Interviewer: What chemical problem does this site pose?

Designer: A binder has to cover exposed hydrophobic side chains on a set of beta strands while satisfying the polar groups around them. The target is a twin-arginine translocation signal domain-containing protein from Natrinema. All structures and binding changes here are computed, with no measurement to confirm them.

Interviewer: The target sequence is MDRRGFLTTIGCSSVLGFSGCSMSGKNKQVKTTHRHIKSSSVWNGISSDVSQTIFVPDVVLKNSHANIHTTIDISGPENMDLKPKKTTVMLIIDNIVDRWNREWDGSNQQSGTLAAELDGGGTVSIVSQTTFASGGSVDTTRYEELTPSSG

The starting 90-residue minibinder is MEIKSLEEAKRVLKEHKKPLIKLKGKIISIEDLPPEHREIFEALREFFKRHGIKGELLQVGEDFVLFRFEDGTYKIIFDEEQLREVYKRQ

The predicted pose of the binder on its target:
Amino acid sequence: MDRRGFLTTIGCSSVLGFSGCSMSGKNKQVKTTHRHIKSSSVWNGISSDVSQTIFVPDVVLKNSHANIHTTIDISGPENMDLKPKKTTVMLIIDNIVDRWNREWDGSNQQSGTLAAELDGGGTVSIVSQTTFASGGSVDTTRYEELTPSSG
Amino acid sequence: MEIKSLEEAKRVLKEHKKPLIKLKGKIISIEDLPPEHREIFEALREFFKRHGIKGELLQVGEDFVLFRFEDGTYKIIFDEEQLREVYKRQ
Repeated sequence: MDRRGFLTTIGCSSVLGFSGCSMSGKNKQVKTTHRHIKSSSVWNGISSDVSQTIFVPDVVLKNSHANIHTTIDISGPENMDLKPKKTTVMLIIDNIVDRWNREWDGSNQQSGTLAAELDGGGTVSIVSQTTFASGGSVDTTRYEELTPSSG
Repeated sequence: MEIKSLEEAKRVLKEHKKPLIKLKGKIISIEDLPPEHREIFEALREFFKRHGIKGELLQVGEDFVLFRFEDGTYKIIFDEEQLREVYKRQ
């Protein structure tokens, strides 16, 4: 099966990974420690009172495959009529290695998963651009350190 | 090839954004680009340098250009307006 953004987490009957070697809903994927190093933003054609936050609620690193869960939040002053239009998120190690995008539908957050090959963890960059109906944009970069949880 | 103005840079990006890098997560380093595409990328890089734009043009994809400011903040450039915004920010 060939599709963009295809997650290779195996949900199929025989695989994988068996995240803990069980196929029941009680399995837990192997978790890794992940730590926010820094974030910064650039605003283009929109007020810097607009805030874009990249959250990384979960990272699973297994057999040198990292799955990095990301959530993007857009907010601003109560009196500002923000109309986010599209968000594109990219995972960067030396170059872009994965990305996702979402059209906004009125929710206050958008979520997705980024995947990469990482031997033993390391530092990655996550960049998110959200464009607005006004034509402006905000690009936010989050640097994240990934460390396998049990050393 | 030499790009001499912001308007020329905008035109080059618009006219040469057909797939420089294959879709679906395949990323090609600058050194592995076909010669024509590499020449365009290097011309854009030199244009930014000549105009004192602080940062680095890192990658050219099918539908975007990746730029990094000196402070480590990335900017994804999808269209000519975003290119203009990077140029003006300096």

How would the binder mutations D63E+F64I change engagement with the target?

Designer: They are predicted to weaken it. The binder's loop residue D63 forms a salt bridge with target R99, which the longer glutamate loses. On binder strand 2, F64 rests against target M90 and I96, whereas isoleucine reaches only M90. Binder I27 also leaves target N95. Any of these losses could matter. The starting design remains the reference, meaning the best so far.

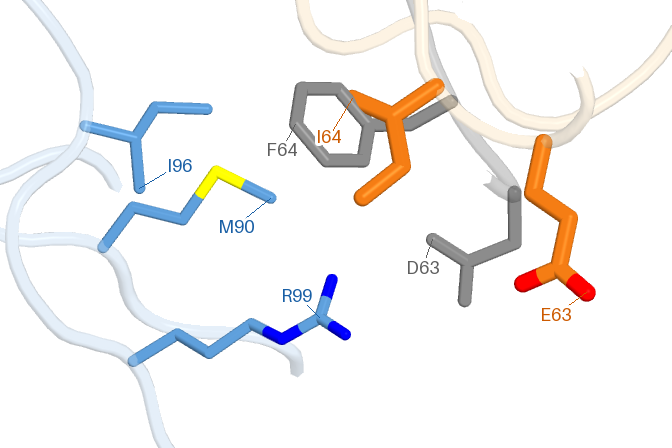
D63E+F64I near target M90, I96 and R99, with old side chains gray, new ones orange and target residues blue. In every panel, a dashed line is a polar contact in that particular model; only those that persist from model to model count as bonds in the text.

Interviewer: True or false: L23V+I76L+R89V would boost affinity.

Designer: False; predicted affinity falls sharply. On binder strand 3, I76 touches target M90 and V127 and makes backbone hydrogen bonds to target Q129 and D139. The binder's R89 meets target V42, while L23 in helix 1 has no stable contact. The candidate cannot be placed reliably. Leucine favors strands less than isoleucine does, but that is only one possible cause.

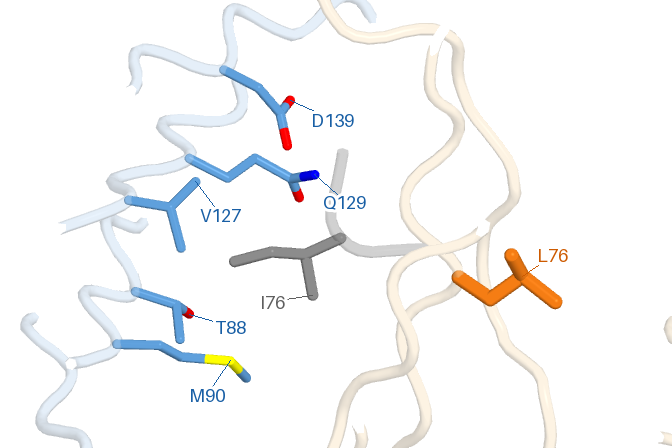
I76L overlaid on the reference pose, near target M90, V127, Q129 and D139.

Interviewer: Is R68Q+T73I worse at binding than the reference?

Designer: Yes, far worse in the prediction, with no dependable binding arrangement. Binder T73, on strand 3, hydrogen-bonds to target S40 and lies against target S41 and V42, while R68 on binder strand 2 only grazes target Y143. Isoleucine lacks threonine's hydroxyl, so it may suit this partly polar patch poorly.

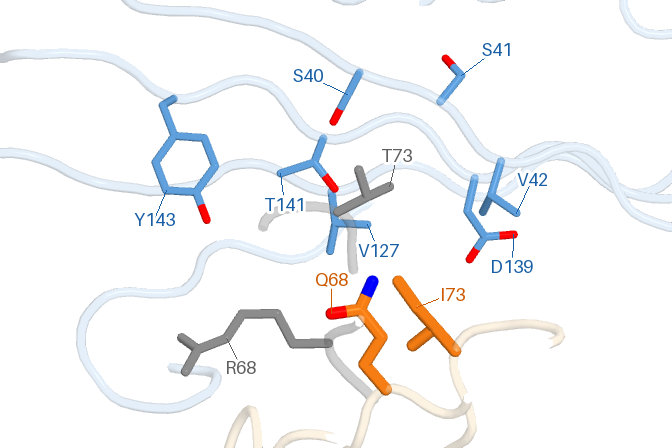
R68Q+T73I overlaid on the reference pose, near target S40, S41, V42 and Y143.

Interviewer: What would D71Y+E85R+R89F do to engagement?

Designer: Modelled engagement weakens greatly. In the reference, binder D71 brushes target K38, E85 in helix 3 meets target N44, and loop residue R89 touches target V42. The candidate reverses one charge and trades the others for bulky rings. Its placement is too uncertain to show which change hurts.

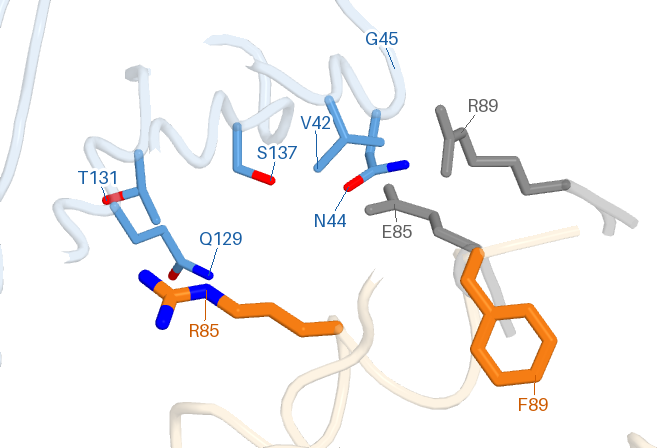
E85R+R89F overlaid on the reference pose, near target V42 and N44.

Interviewer: True or false: I27V+D71E+Q82M would raise affinity.

Designer: False; computed affinity drops steeply, and the new contacts cannot be established. Binder loop residues I27 and D71 originally sit by target N95 and K38, and Q82 in helix 3 hydrogen-bonds to target Q129. Methionine lacks glutamine's amide, which may contribute.

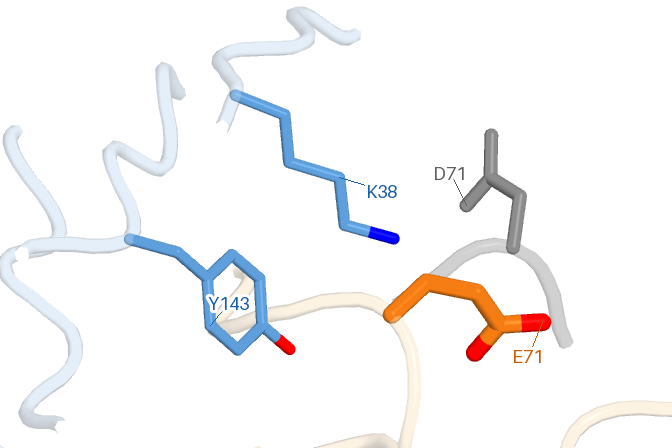
D71E overlaid on the reference pose, near target K38 and Y143.

Interviewer: Does S29P+Q59N+Y74F bind worse than the reference?

Designer: No, it is predicted to bind better, and becomes the reference. On binder strand 1, Q59 touches target N95 and hydrogen-bonds to the backbone of target I96. The shorter N59 bonds to N95 instead and touches both. Binder L58 gains a backbone hydrogen bond to target N95, although binder I27 leaves that residue and binder K75 loses its bond to target N44.

On strand 3, F74 keeps tyrosine's contacts with target I92, S125, V127 and T141, so the hydroxyl seems dispensable. P29 has no lasting contact but might stiffen its binder loop. No single mutation can take the credit.

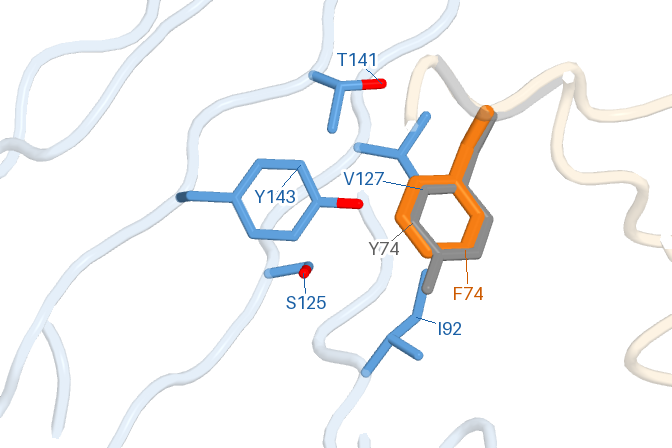
Y74F beside target I92, S125, V127 and T141.

Interviewer: How would G25R+I76E change engagement?

Designer: It is expected to weaken severely, and no trustworthy pose emerges. The binder's loop residue G25 shares a backbone hydrogen bond with target E117, and arginine could alter that loop's shape. Glutamate at binder position 76 would put a charge against hydrophobic target M90 and V127, which is probably costly.

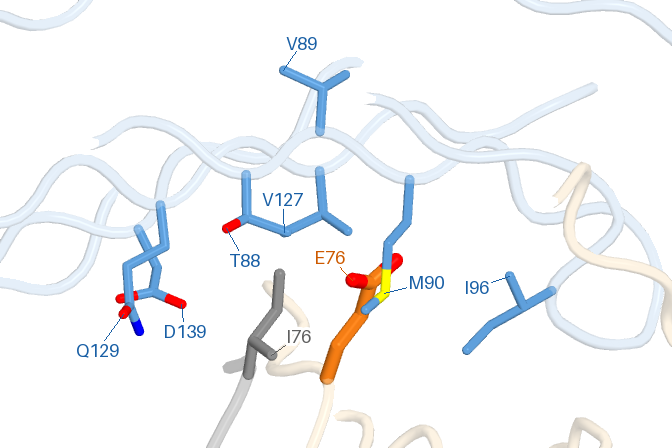
I76E overlaid on the reference pose, near target M90, V127, Q129 and D139.

Interviewer: True or false: K24F+E70S+I77L would increase affinity.

Designer: False; predicted affinity is far lower. None of these positions, in binder loops and strand 3, holds a target contact before or after. Elsewhere, binder L58 and Q82 lose their hydrogen bonds to target N95 and Q129, while binder D63 gains a salt bridge to target R99. The effect seems indirect, and the contacts do not explain its size.

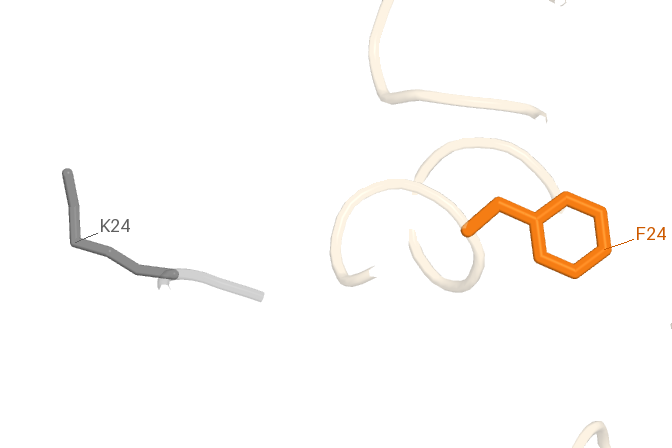
K24F with the old binder overlaid on the new pose and no target residue close enough to draw.

Interviewer: Is P19L+I21K a poorer binder than the reference?

Designer: No, its computed binding is better, so both mutations carry forward into a new reference. They lie in helix 1, without stable target contacts in either version. Binder I27 gains contact with target I96, while binder L58 loses its backbone bond to target N95 and N59 stops packing against that residue. Replacing proline may steady the helix, and lysine may suit solvent exposure, but the contacts give no clear explanation.

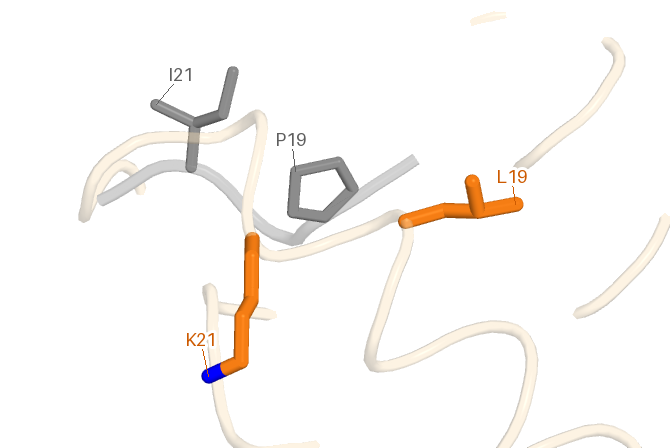
P19L+I21K with the old binder overlaid on the new pose and no target residue close enough to draw.

Interviewer: How would R68Q+Q82W affect engagement?

Designer: Predicted engagement is much weaker. Binder Q68 turns a glancing contact with target Y143 into a hydrogen bond. W82 gives up glutamine's bond to target Q129, instead bonding to and leaning on target N44. Binder strand 3 also gains contacts. Losing the Q129 link or accommodating a large ring may outweigh these additions.

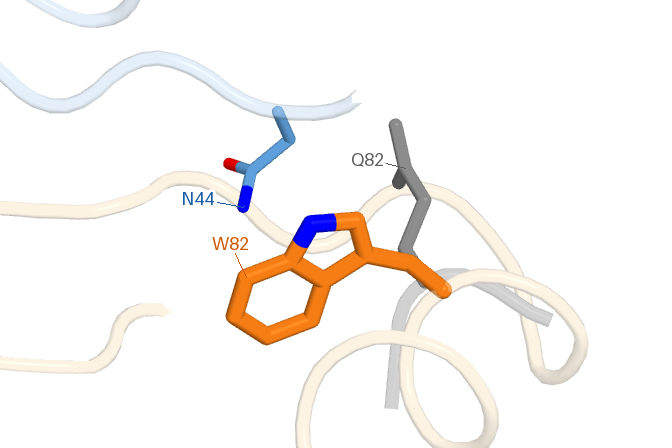
Q82W near target N44, with the old binder overlaid on the new pose.

Interviewer: True or false: F48V+F69Y would improve affinity.

Designer: False; modelled affinity goes down. Either ring at binder position 69 rests on target V42, and binder K75 gains a hydrogen bond to target N44, so the contacts do not explain the decline. Position 48 in binder helix 2 stays off the interface, but shrinking it might loosen the fold.

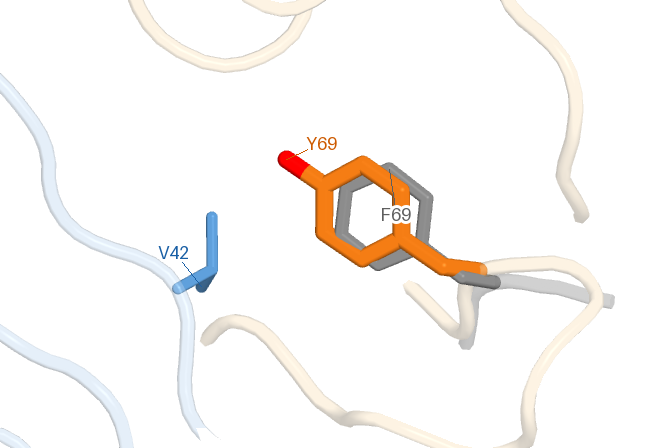
F69Y beside target V42.

Interviewer: Is I27V+F64A+F74V worse than the reference?

Designer: Yes, predicted binding is worse. Binder V27 still reaches target I96, but A64 loses that contact and only skims target M90. V74 keeps target V127 and the backbone bond to target T141, yet loses the ring's packing against target I92, S125 and T141. The pose shifts, and added contacts from binder T73 and K75 apparently cannot replace the lost coverage.

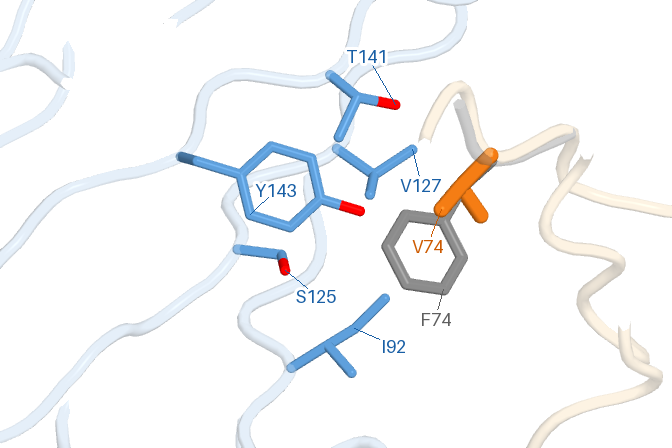
F74V beside target I92, S125, V127 and T141.

Interviewer: What would H16F+I28V do to engagement?

Designer: It weakens in the prediction. Neither binder position, in helix 1 and a loop respectively, contacts the target consistently before or after. Neighboring I27 gains contact with target R99, which leaves the decline unexplained.

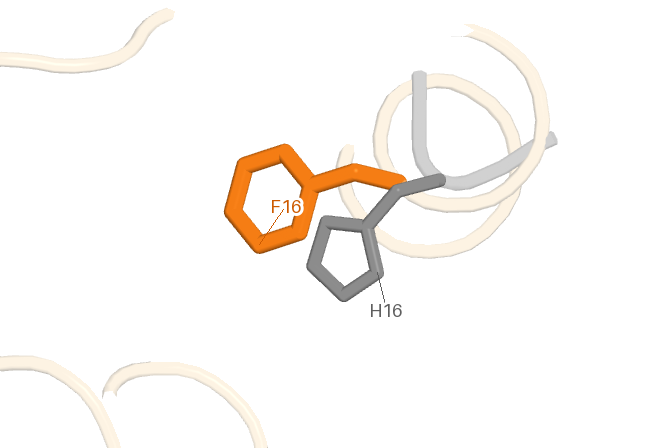
H16F, with no target residue close enough to draw.

Interviewer: True or false: F64V+L66F+K75D would boost affinity.

Designer: False; computed affinity falls greatly, and the binder sits differently. Its V64 leaves target M90 and I96, only brushing target I92 and V127. Binder position 66 moves from target I92 and I96 to target V127 and D139. Binder K75's salt bridge with target D139 disappears, and D75 merely grazes target M90 and R99. Charge repulsion and reshaped hydrophobic packing could both drive the move.

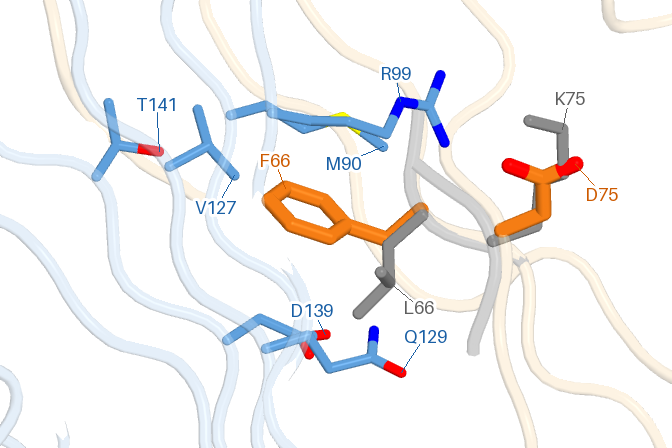
L66F+K75D near target M90, R99, V127 and D139, with the old binder overlaid on the new pose.

Interviewer: Does F74V+E85Q bind less well than the reference?

Designer: Yes, it is predicted to be worse. Binder Q85 preserves the contact with target N44, while V74 again keeps its backbone bond but packs only against target V127. Binder T73 gains target S41 and V42 as binder F69 loses V42. Both candidates with valine at 74 decline, suggesting that the ring matters, though neither isolates it.

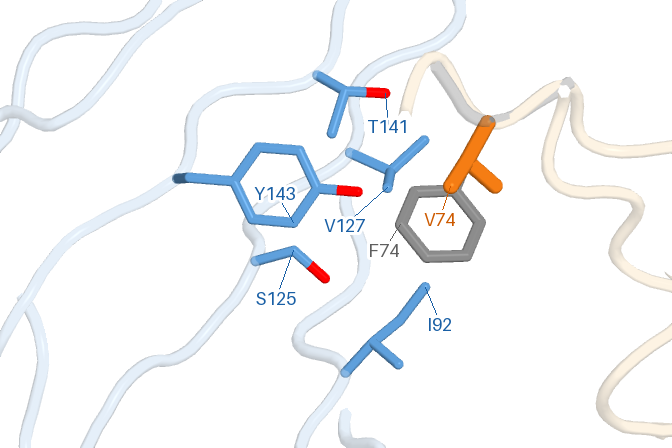
F74V near target I92, S125, V127 and T141.

Interviewer: How would F64V+G72V+F74Y change engagement?

Designer: Expected engagement is far weaker, with no reliable placement. Binder G72 makes a backbone hydrogen bond to target Y143, and valine may crowd or distort that stretch. F64V removes the ring covering target M90 and I96. Tyrosine at binder position 74 fits in the starting design, making it a less likely cause.

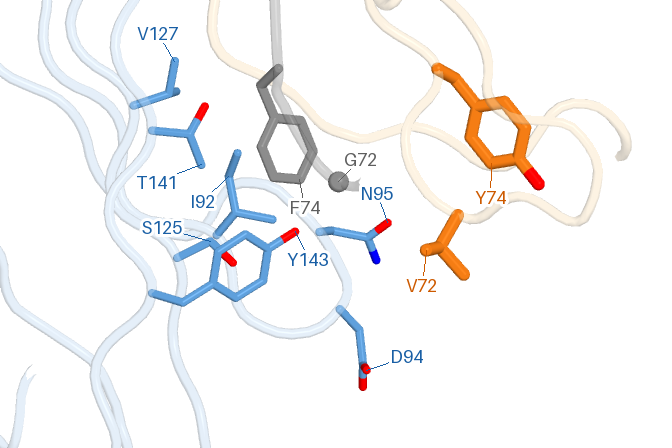
G72V+F74Y overlaid on the reference pose, near target I92, V127, T141 and Y143.

Interviewer: Which design is best overall?

Designer: The one carrying P19L+I21K+S29P+Q59N+Y74F, which is predicted to bind far better than the start, with a confidently modelled interface.

Its sequence is MEIKSLEEAKRVLKEHKKLLKKLKGKIIPIEDLPPEHREIFEALREFFKRHGIKGELLNVGEDFVLFRFEDGTFKIIFDEEQLREVYKRQ

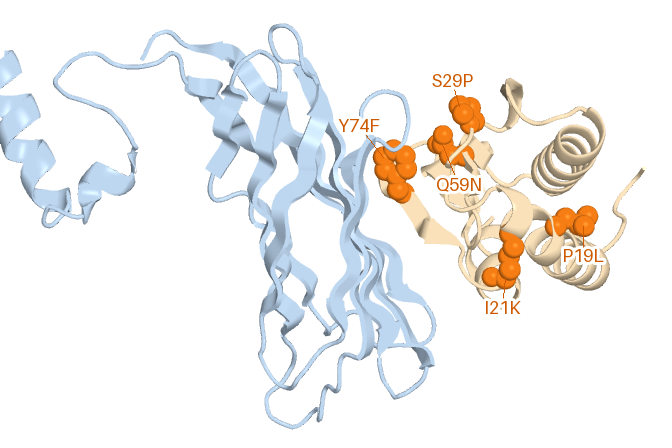
The final complex, with the target pale blue, the binder pale orange and side chains that differ from the start as orange spheres.

Interviewer: What does this target want from a binder?

Designer: The predictions favor a strand, binder residues 72 to 76, making backbone hydrogen bonds to target Y143, T141, D139 and Q129. Along it, they favor glycine at 72, threonine at 73 for target S40, an aromatic ring at 74 over target I92 and V127, a positive charge at 75 opposite target D139, and isoleucine at 76 against target M90 and V127.

Beside that strand, the binder's hydrophobic F64 and L66 cover target M90, I92 and I96. Around them, binder N59, D63 and Q82 supply polar partners for target N95, R99 and Q129.

The predictions disfavor candidates that shrink the rings at 64 or 74, enlarge G72, put charge on the hydrophobic patch or remove those polar partners. Positions off the interface also matter, in both directions. Because every candidate combines mutations, each preference at a single position remains an inference.